The target is a protein from Flavobacteriales that contains a helix-turn-helix (HTH) domain.

Target sequence: MRIRTIQKLIDLITQENTGNAKKISVLLGISERMVYKYLQILKQDFNAPVVFCRKKNSYVYTEKGNLNLYWQKK

The binder is an antibody Fv with a heavy chain (HC) and a light chain (LC), each numbered sequentially along the sequence shown.

Starting design: VH: EVQLVESGGGLVQPGGSLRLSCAASGFSISSYSIHWVRQSPGKGLEWVARILLIRGITRYADSVKGRFTISADTSKNTAYLQMNSLRAEDTAIYYCSRSDYERMYALDYWGQGTLVTVSS VL: DIQMTQSPILLSASVGDRVTITCRASQDINDFLAWYQQRTNGSPRLLIYSADDLHSGVPSRFSGSRSGTDFTLTISSLQPEDEADYYCQQTGSIPYTFGAGTKVEIK

Predicted structure:
């Protein structure tokens, strides 16, 4: 998992400015398959309430909240 | 070599308690999700619980919520499943296994299993 | 809960045959499906993850594919050591449900 890339995805979702998975793929320079993988990790392990909103043409959060990335020092 | 070894299974009466251990070697449990999966003739393979220490995450199947607790001790490189209020339907072989994000929660190594029998 | 419907329950084939096992998800799980092999008296062993990615150390005669919510495990040329039970598992949402299994027998 690339921390810079997933952080950029988190920021785009927060701004409601992602486009669909194909657009995110182009913006982040990753495959569409990897876009769906990152979205799944956000949902399952970060408890992110992310859905695609057709009206806004963006992934959005359905609840107020913050996502924090961290790593564990050895 | 990656290895997972379950222990603590046995015969217990309904309503009783049992604690399973999953001793890991060849990797650090702090870096992976550790899962418990059980297998019985009646229900086949059934996912039970997952822990990911680095995120502070625990997840449970609805059938065991409130009765089972997954935990881990990094100093012993060991995960645990505390099973309380045991029922006959909890009778199974219990496996521990691990997953990572690269394999999107698929279970890449499994232990040999430990048998739990819940009977009067 | 997402149900995984696996077929056939029992498959009998000869060494060298092409073998196909199917698993259908009750709802969209994207590519988040794994295939496992379990030999008699053994623990499950990962074969395929993410629907079509071959796990390290698994022979190349094993492959996976996806069409919508239908997933297929293929053994291109069945070997004697492939006699086992095979299970699919979805990892798209909790609980991570398994199929009921397919027993593969050598004639």

The site is mainly a helical surface running from target R33 to F46, with loop residues M1 and N47 nearby. At its positive end, target R33 forms salt bridges with LC D31, D52 and D53. Toward the other end, target Q44 and the negative D45 meet HC R50, HC Y105 and their neighbors.

Computation, rather than measurement, supplies every structure here and every verdict on whether a mutation strengthens binding, weakens it or leaves it alone. Each step is compared with the baseline, the best design so far.

## Step 1: LC D53S

LC D53S makes little difference to the calculation and is not kept. The short, neutral serine gives up the salt bridge to target R33 and hardly reaches it. LC D31 and D52 still pair with that arginine, which may explain the tolerance.

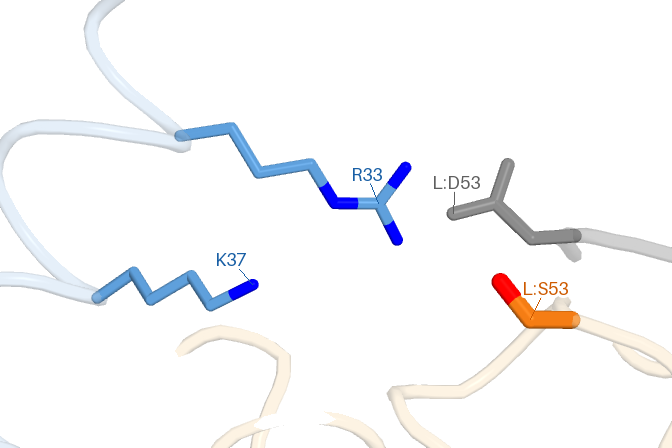
LC D53S near target R33 and K37, with the old side chain gray, the new one orange and target residues blue. Here and below, any dashes link polar atoms that lie close in one sampled model; the description keeps to bonds found in a majority of the models.

## Step 2: HC S30A + HC Y105R

The calculation disfavors HC S30A + HC Y105R, so the baseline stands. HC Y105, in CDR-H3, lies against target Q44 and D45 and hydrogen-bonds to D45. Arginine offers a salt bridge to D45 and a hydrogen bond to Q44, but the binder shifts on the target. Charge pairing may be a poor substitute for the ring's fit, although HC position 30, which has no lasting contact, could contribute indirectly.

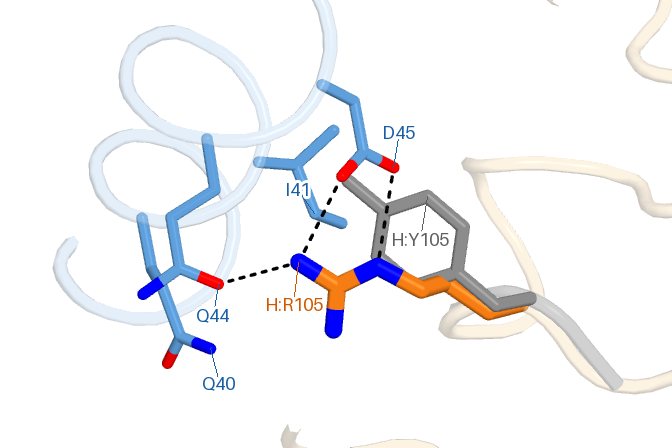
HC Y105R beside target Q44 and D45, with the old binder overlaid on the new pose.

## Step 3: HC Y105D

HC Y105D is strongly disfavored and is dropped. No reliable binding arrangement emerges, so the new contacts are unknown. Plausibly, aspartate both removes the ring's packing and brings a negative charge toward target D45.

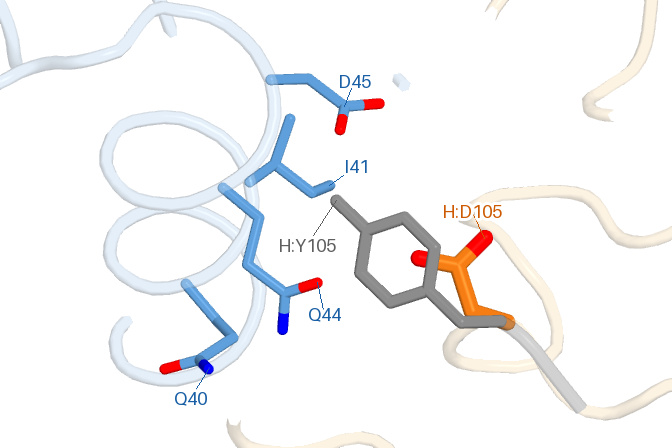
HC Y105D overlaid on the earlier pose, near target Q44 and D45.

## Step 4: LC G92F + LC I94T

LC G92F + LC I94T comes out level with the baseline, which stays. Glycine's backbone hydrogen-bonds to target Q40 and Q44; phenylalanine keeps the Q44 bond and rests against Q40 instead. LC position 94 has no persistent contact either way. Elsewhere HC Y101 lets go of target D45, so gains and losses may cancel.

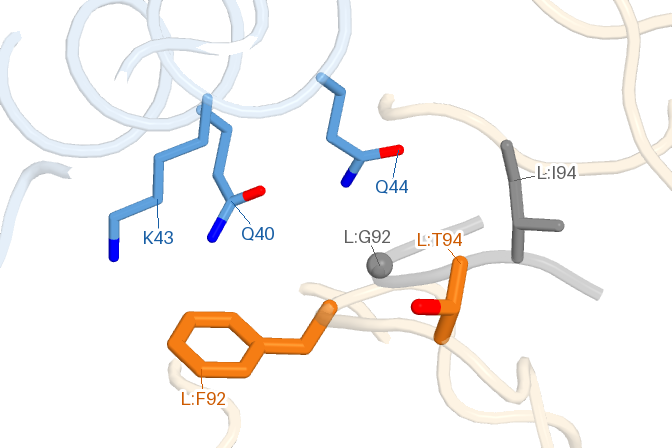
LC G92F + LC I94T with target Q40, K43 and Q44.

## Step 5: HC I54E + LC T91I

HC I54E + LC T91I is disfavored by the calculation and set aside. HC position 54 makes no stable contact before or after, and LC position 91 keeps its backbone hydrogen bond to target Q44. These contacts do not explain the decline.

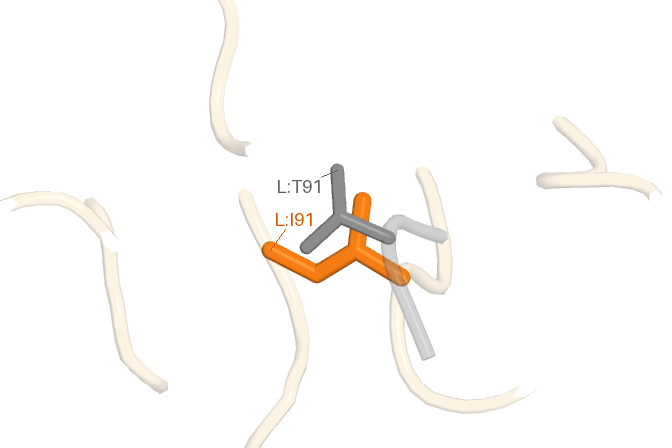
LC T91I, with no target residue close enough to draw.

## Step 6: HC Y105L + LC G92L

The calculation strongly disfavors HC Y105L + LC G92L, and neither is kept. The binder can no longer be placed with confidence. Leucine is hydrophobic but cannot reproduce tyrosine's hydrogen bond to target D45, a possible cause that cannot be separated from the LC mutation beside target Q40.

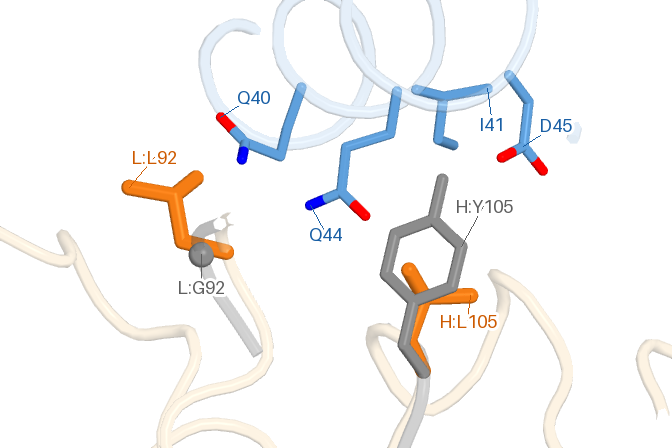
HC Y105L + LC G92L overlaid on the earlier pose, with target Q40, Q44 and D45.

## Step 7: HC Y101S + HC Y105W

HC Y101S + HC Y105W is disfavored, leaving the baseline unchanged. Tryptophan preserves a hydrogen bond to target D45 and spreads across Q40, I41, Q44 and D45. Serine, however, gives up the packing of HC Y101 against target M1, I41 and D45. That lost surface may be the cost, but neither mutation is tested alone.

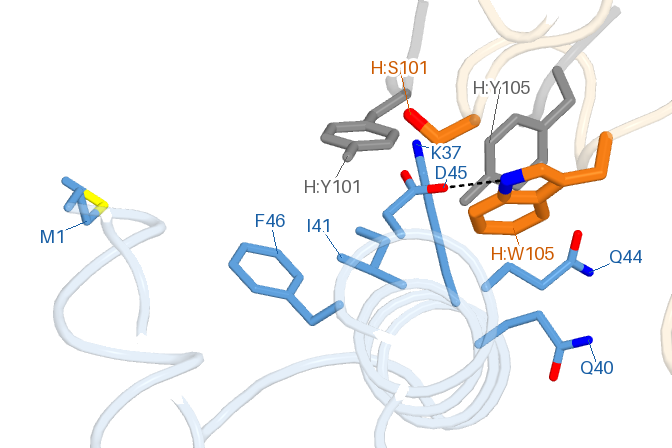
HC Y101S + HC Y105W with target M1, Q40, I41, Q44 and D45.

## Step 8: HC Y105T + LC D53Y

With HC Y105T + LC D53Y, the design is strongly disfavored and discarded. The mutations remove the ring over target Q44 and D45 and a charge partner of target R33, and the modelled complex becomes too uncertain to read. Since losing that charge is tolerated in step 1, threonine is the likelier cause, though the bulk of LC Y53 could also matter.

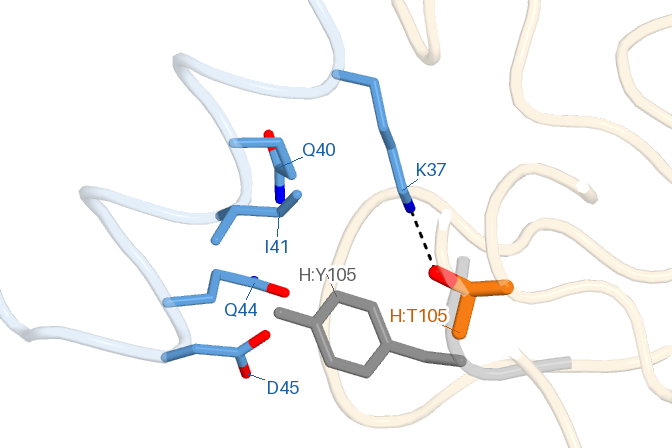
HC Y105T near target Q40, I41, Q44 and D45.

## Step 9: HC I57W + LC T91N

The calculation disfavors HC I57W + LC T91N, and the baseline holds. HC I57 touches target D45, whereas tryptophan lies against F46 and N47. LC N91 adds a backbone hydrogen bond to target Q40. Meanwhile HC R50 loses its salt bridge to target D45 and HC R55 its packing with target F46, suggesting that the large ring disturbs its CDR-H2 neighbors.

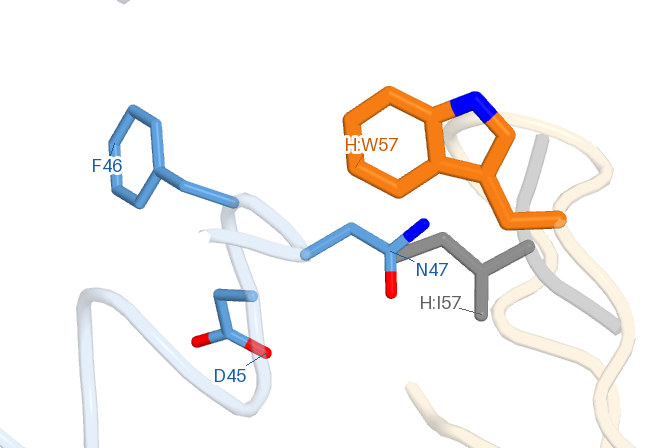
HC I57W beside target D45, F46 and N47, with the old binder overlaid on the new pose.

## Step 10: LC N30H + LC I94Y

LC N30H + LC I94Y is favored by the calculation and becomes the baseline. Histidine sits against target Y36 as asparagine did, and its ring may suit that aromatic neighbor better. LC Y94 makes no lasting target contact but could act indirectly. Elsewhere HC R50 gains contact with target Q44 and HC Y101 releases target D45, but this also happens in the neutral step 4, so the source of the gain is unclear.

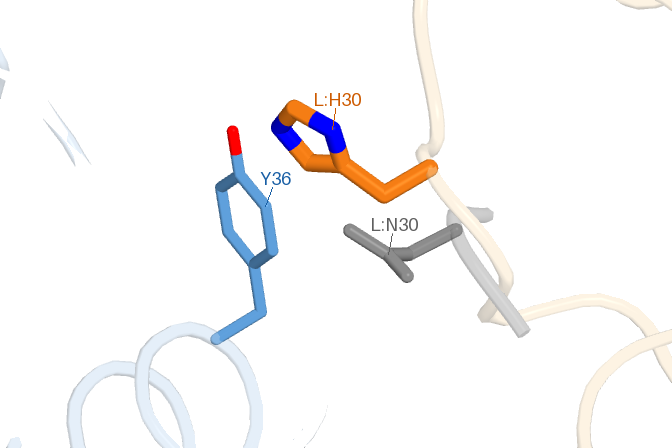
LC N30H beside target Y36.

## Step 11: LC G92F

The calculation favors LC G92F, which is carried forward. In this baseline, glycine offers only a backbone hydrogen bond to target Q40. Phenylalanine keeps it, adds one to Q44 and covers Q40, while HC Y105 gains a hydrogen bond to the Q40 backbone. Glutamine is polar, but its methylenes and flat amide can support a ring. The same mutation is part of a neutral pair in step 4, so its value seems to depend on the surrounding LC residues.

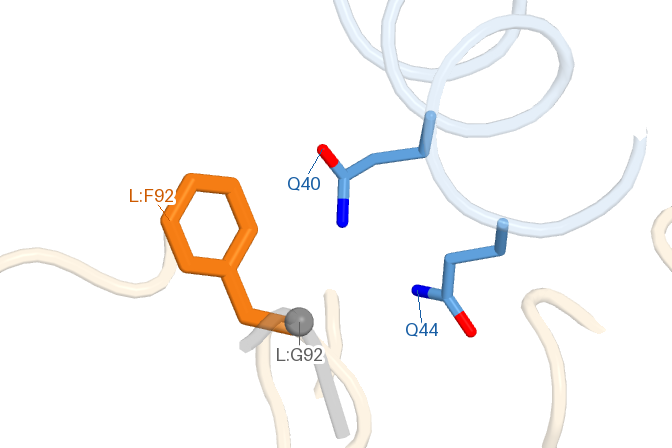
LC G92F with target Q40 and Q44.

## Step 12: HC Y105R

On its own, HC Y105R is strongly disfavored and is not adopted. Tyrosine now lies across target Q40, Q44 and D45 and hydrogen-bonds to D45 and the Q40 backbone; with arginine, no dependable arrangement is found. As in step 2, an opposite charge for D45 appears unable to replace that combination of shape and hydrogen bonding.

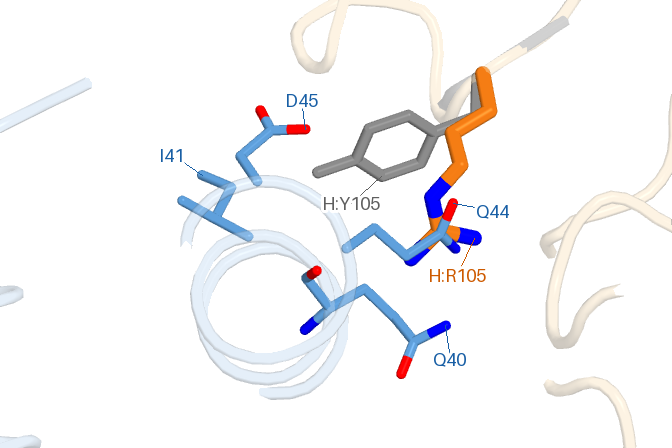
HC Y105R overlaid on the earlier pose, near target Q40, Q44 and D45.

## Step 13: HC D100Y + LC F92R

HC D100Y + LC F92R is disfavored, so both are left behind. HC position 100 has no regular target contact in either form. LC R92 loses the packing and backbone bond to target Q40 and puts a positive charge near target K43. Lost contact plus repulsion is a reasonable inference.

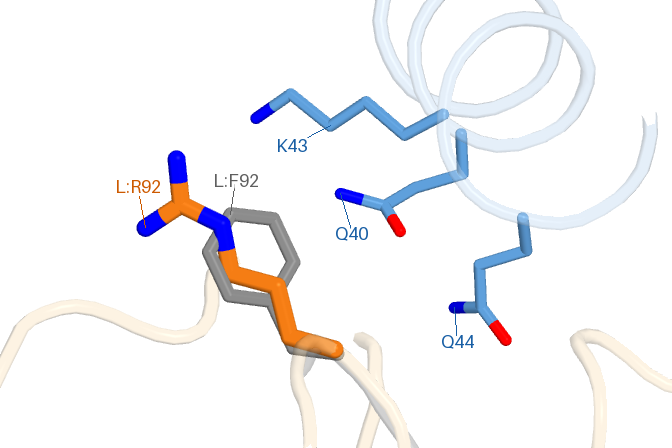
LC F92R with target Q40, K43 and Q44.

## Step 14: HC M104F + LC T91S

HC M104F + LC T91S is favored, and both join the baseline. HC F104 lies against target R33 and K37 as methionine did, and LC S91 retains the backbone bond to target Q44. A rigid ring may fit those long, positive side chains better. Still, no new contact appears, LC F92 loses its Q44 bond and HC Y101 its K37 contact, so the reason and each mutation's share remain uncertain.

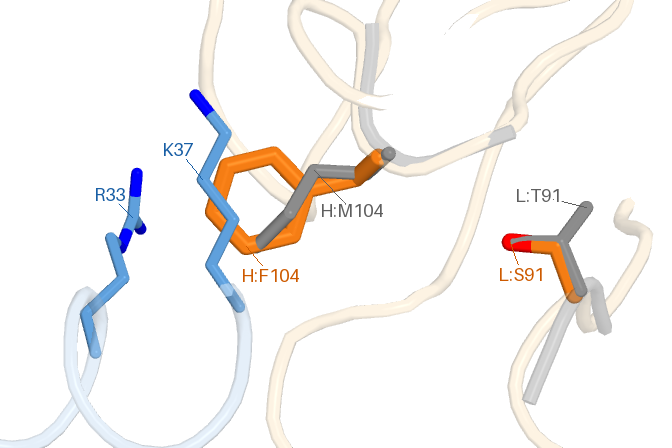
HC M104F + LC T91S with target R33 and K37.

## Step 15: LC F32I + LC F92N

The calculation strongly disfavors LC F32I + LC F92N, and both phenylalanines stay. Isoleucine still touches target Q40 but loses Y36, while asparagine trades packing against Q40 for hydrogen bonds. LC S50 also loses a hydrogen bond to target R33. Together, the changes suggest that this patch prefers aromatic cover to extra polar partners.

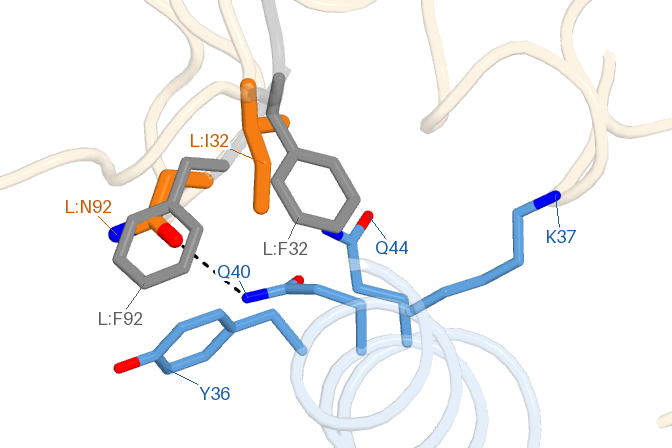
LC F32I + LC F92N with target Y36, K37, Q40 and Q44.

## Step 16: LC D53E

LC D53E is neither favored nor disfavored, so aspartate remains. Glutamate keeps the salt bridge to target R33, whose flexible side chain presumably accommodates the extra length.

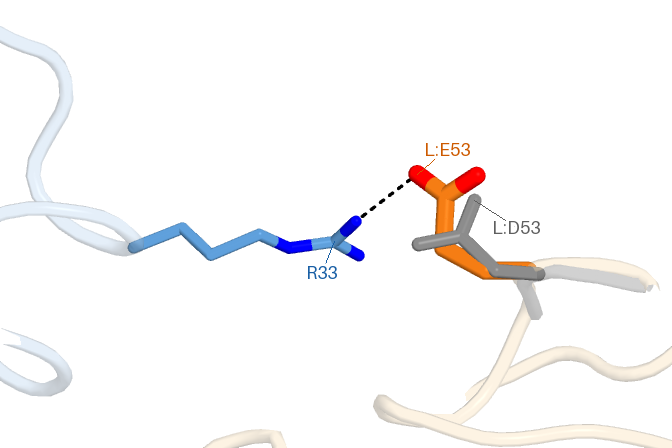
LC D53E beside target R33.

## Step 17: HC T58I

The calculation is essentially indifferent to HC T58I, and it is not retained. Neither side chain consistently meets the target, and neighboring HC I57 loses its contact with target F46 at no evident cost.

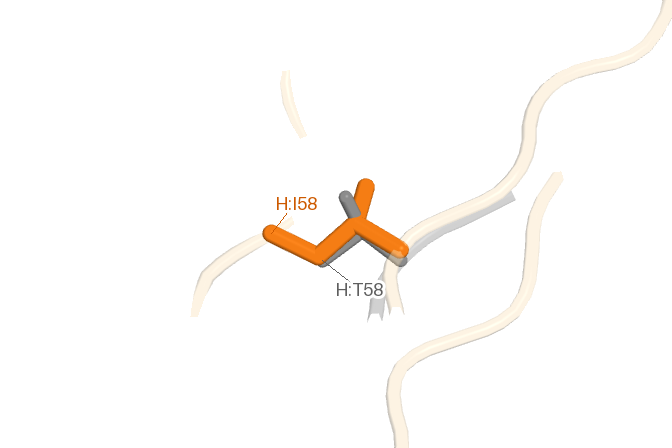
HC T58I, with no target residue near enough to show.

## The final design and what the target wants

The best design is the one from step 14, carrying HC M104F + LC N30H + LC T91S + LC G92F + LC I94Y. The calculation strongly favors it over the start, and its interface is predicted with confidence.

Final design: VH: EVQLVESGGGLVQPGGSLRLSCAASGFSISSYSIHWVRQSPGKGLEWVARILLIRGITRYADSVKGRFTISADTSKNTAYLQMNSLRAEDTAIYYCSRSDYERFYALDYWGQGTLVTVSS VL: DIQMTQSPILLSASVGDRVTITCRASQDIHDFLAWYQQRTNGSPRLLIYSADDLHSGVPSRFSGSRSGTDFTLTISSLQPEDEADYYCQQSFSYPYTFGAGTKVEIK

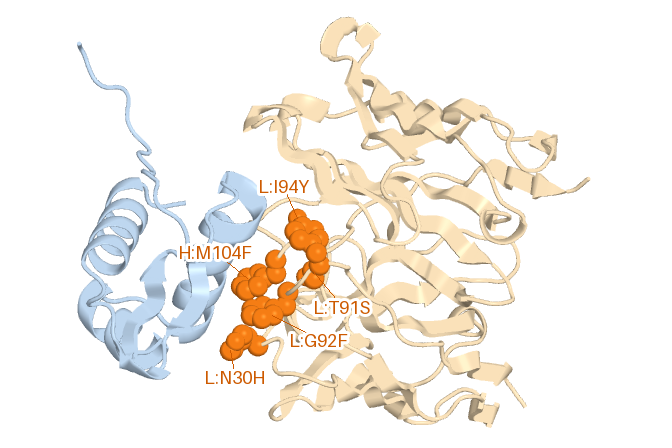
The whole final complex, with the target pale blue, the binder pale orange and side chains that differ from the start as orange spheres.

Above all, the predictions favor tyrosine at HC 105, where it combines packing and hydrogen bonding across target Q40, Q44 and D45. Every variant replacing it is disfavored, though tryptophan, leucine and threonine appear only alongside other mutations. Around it, HC R50 pairs with target D45, and LC Y96 and the LC S91 backbone hydrogen-bond to target Q44.

Along the helix, the predictions favor aromatic side chains: LC F92 on target Q40, LC F32 and H30 on target Y36, HC F104 on target R33 and K37, and HC Y101 on target M1 and I41. Of these, only LC F92 is supported by an isolated mutation. Acidic residues at LC 31, 52 and 53 complement target R33, although LC 53 tolerates serine as well as glutamate.

The calculations argue against putting either charge at HC 105, placing a positive residue near target K43, and exchanging interface rings for smaller side chains. They also suggest caution with extra bulk at HC 57.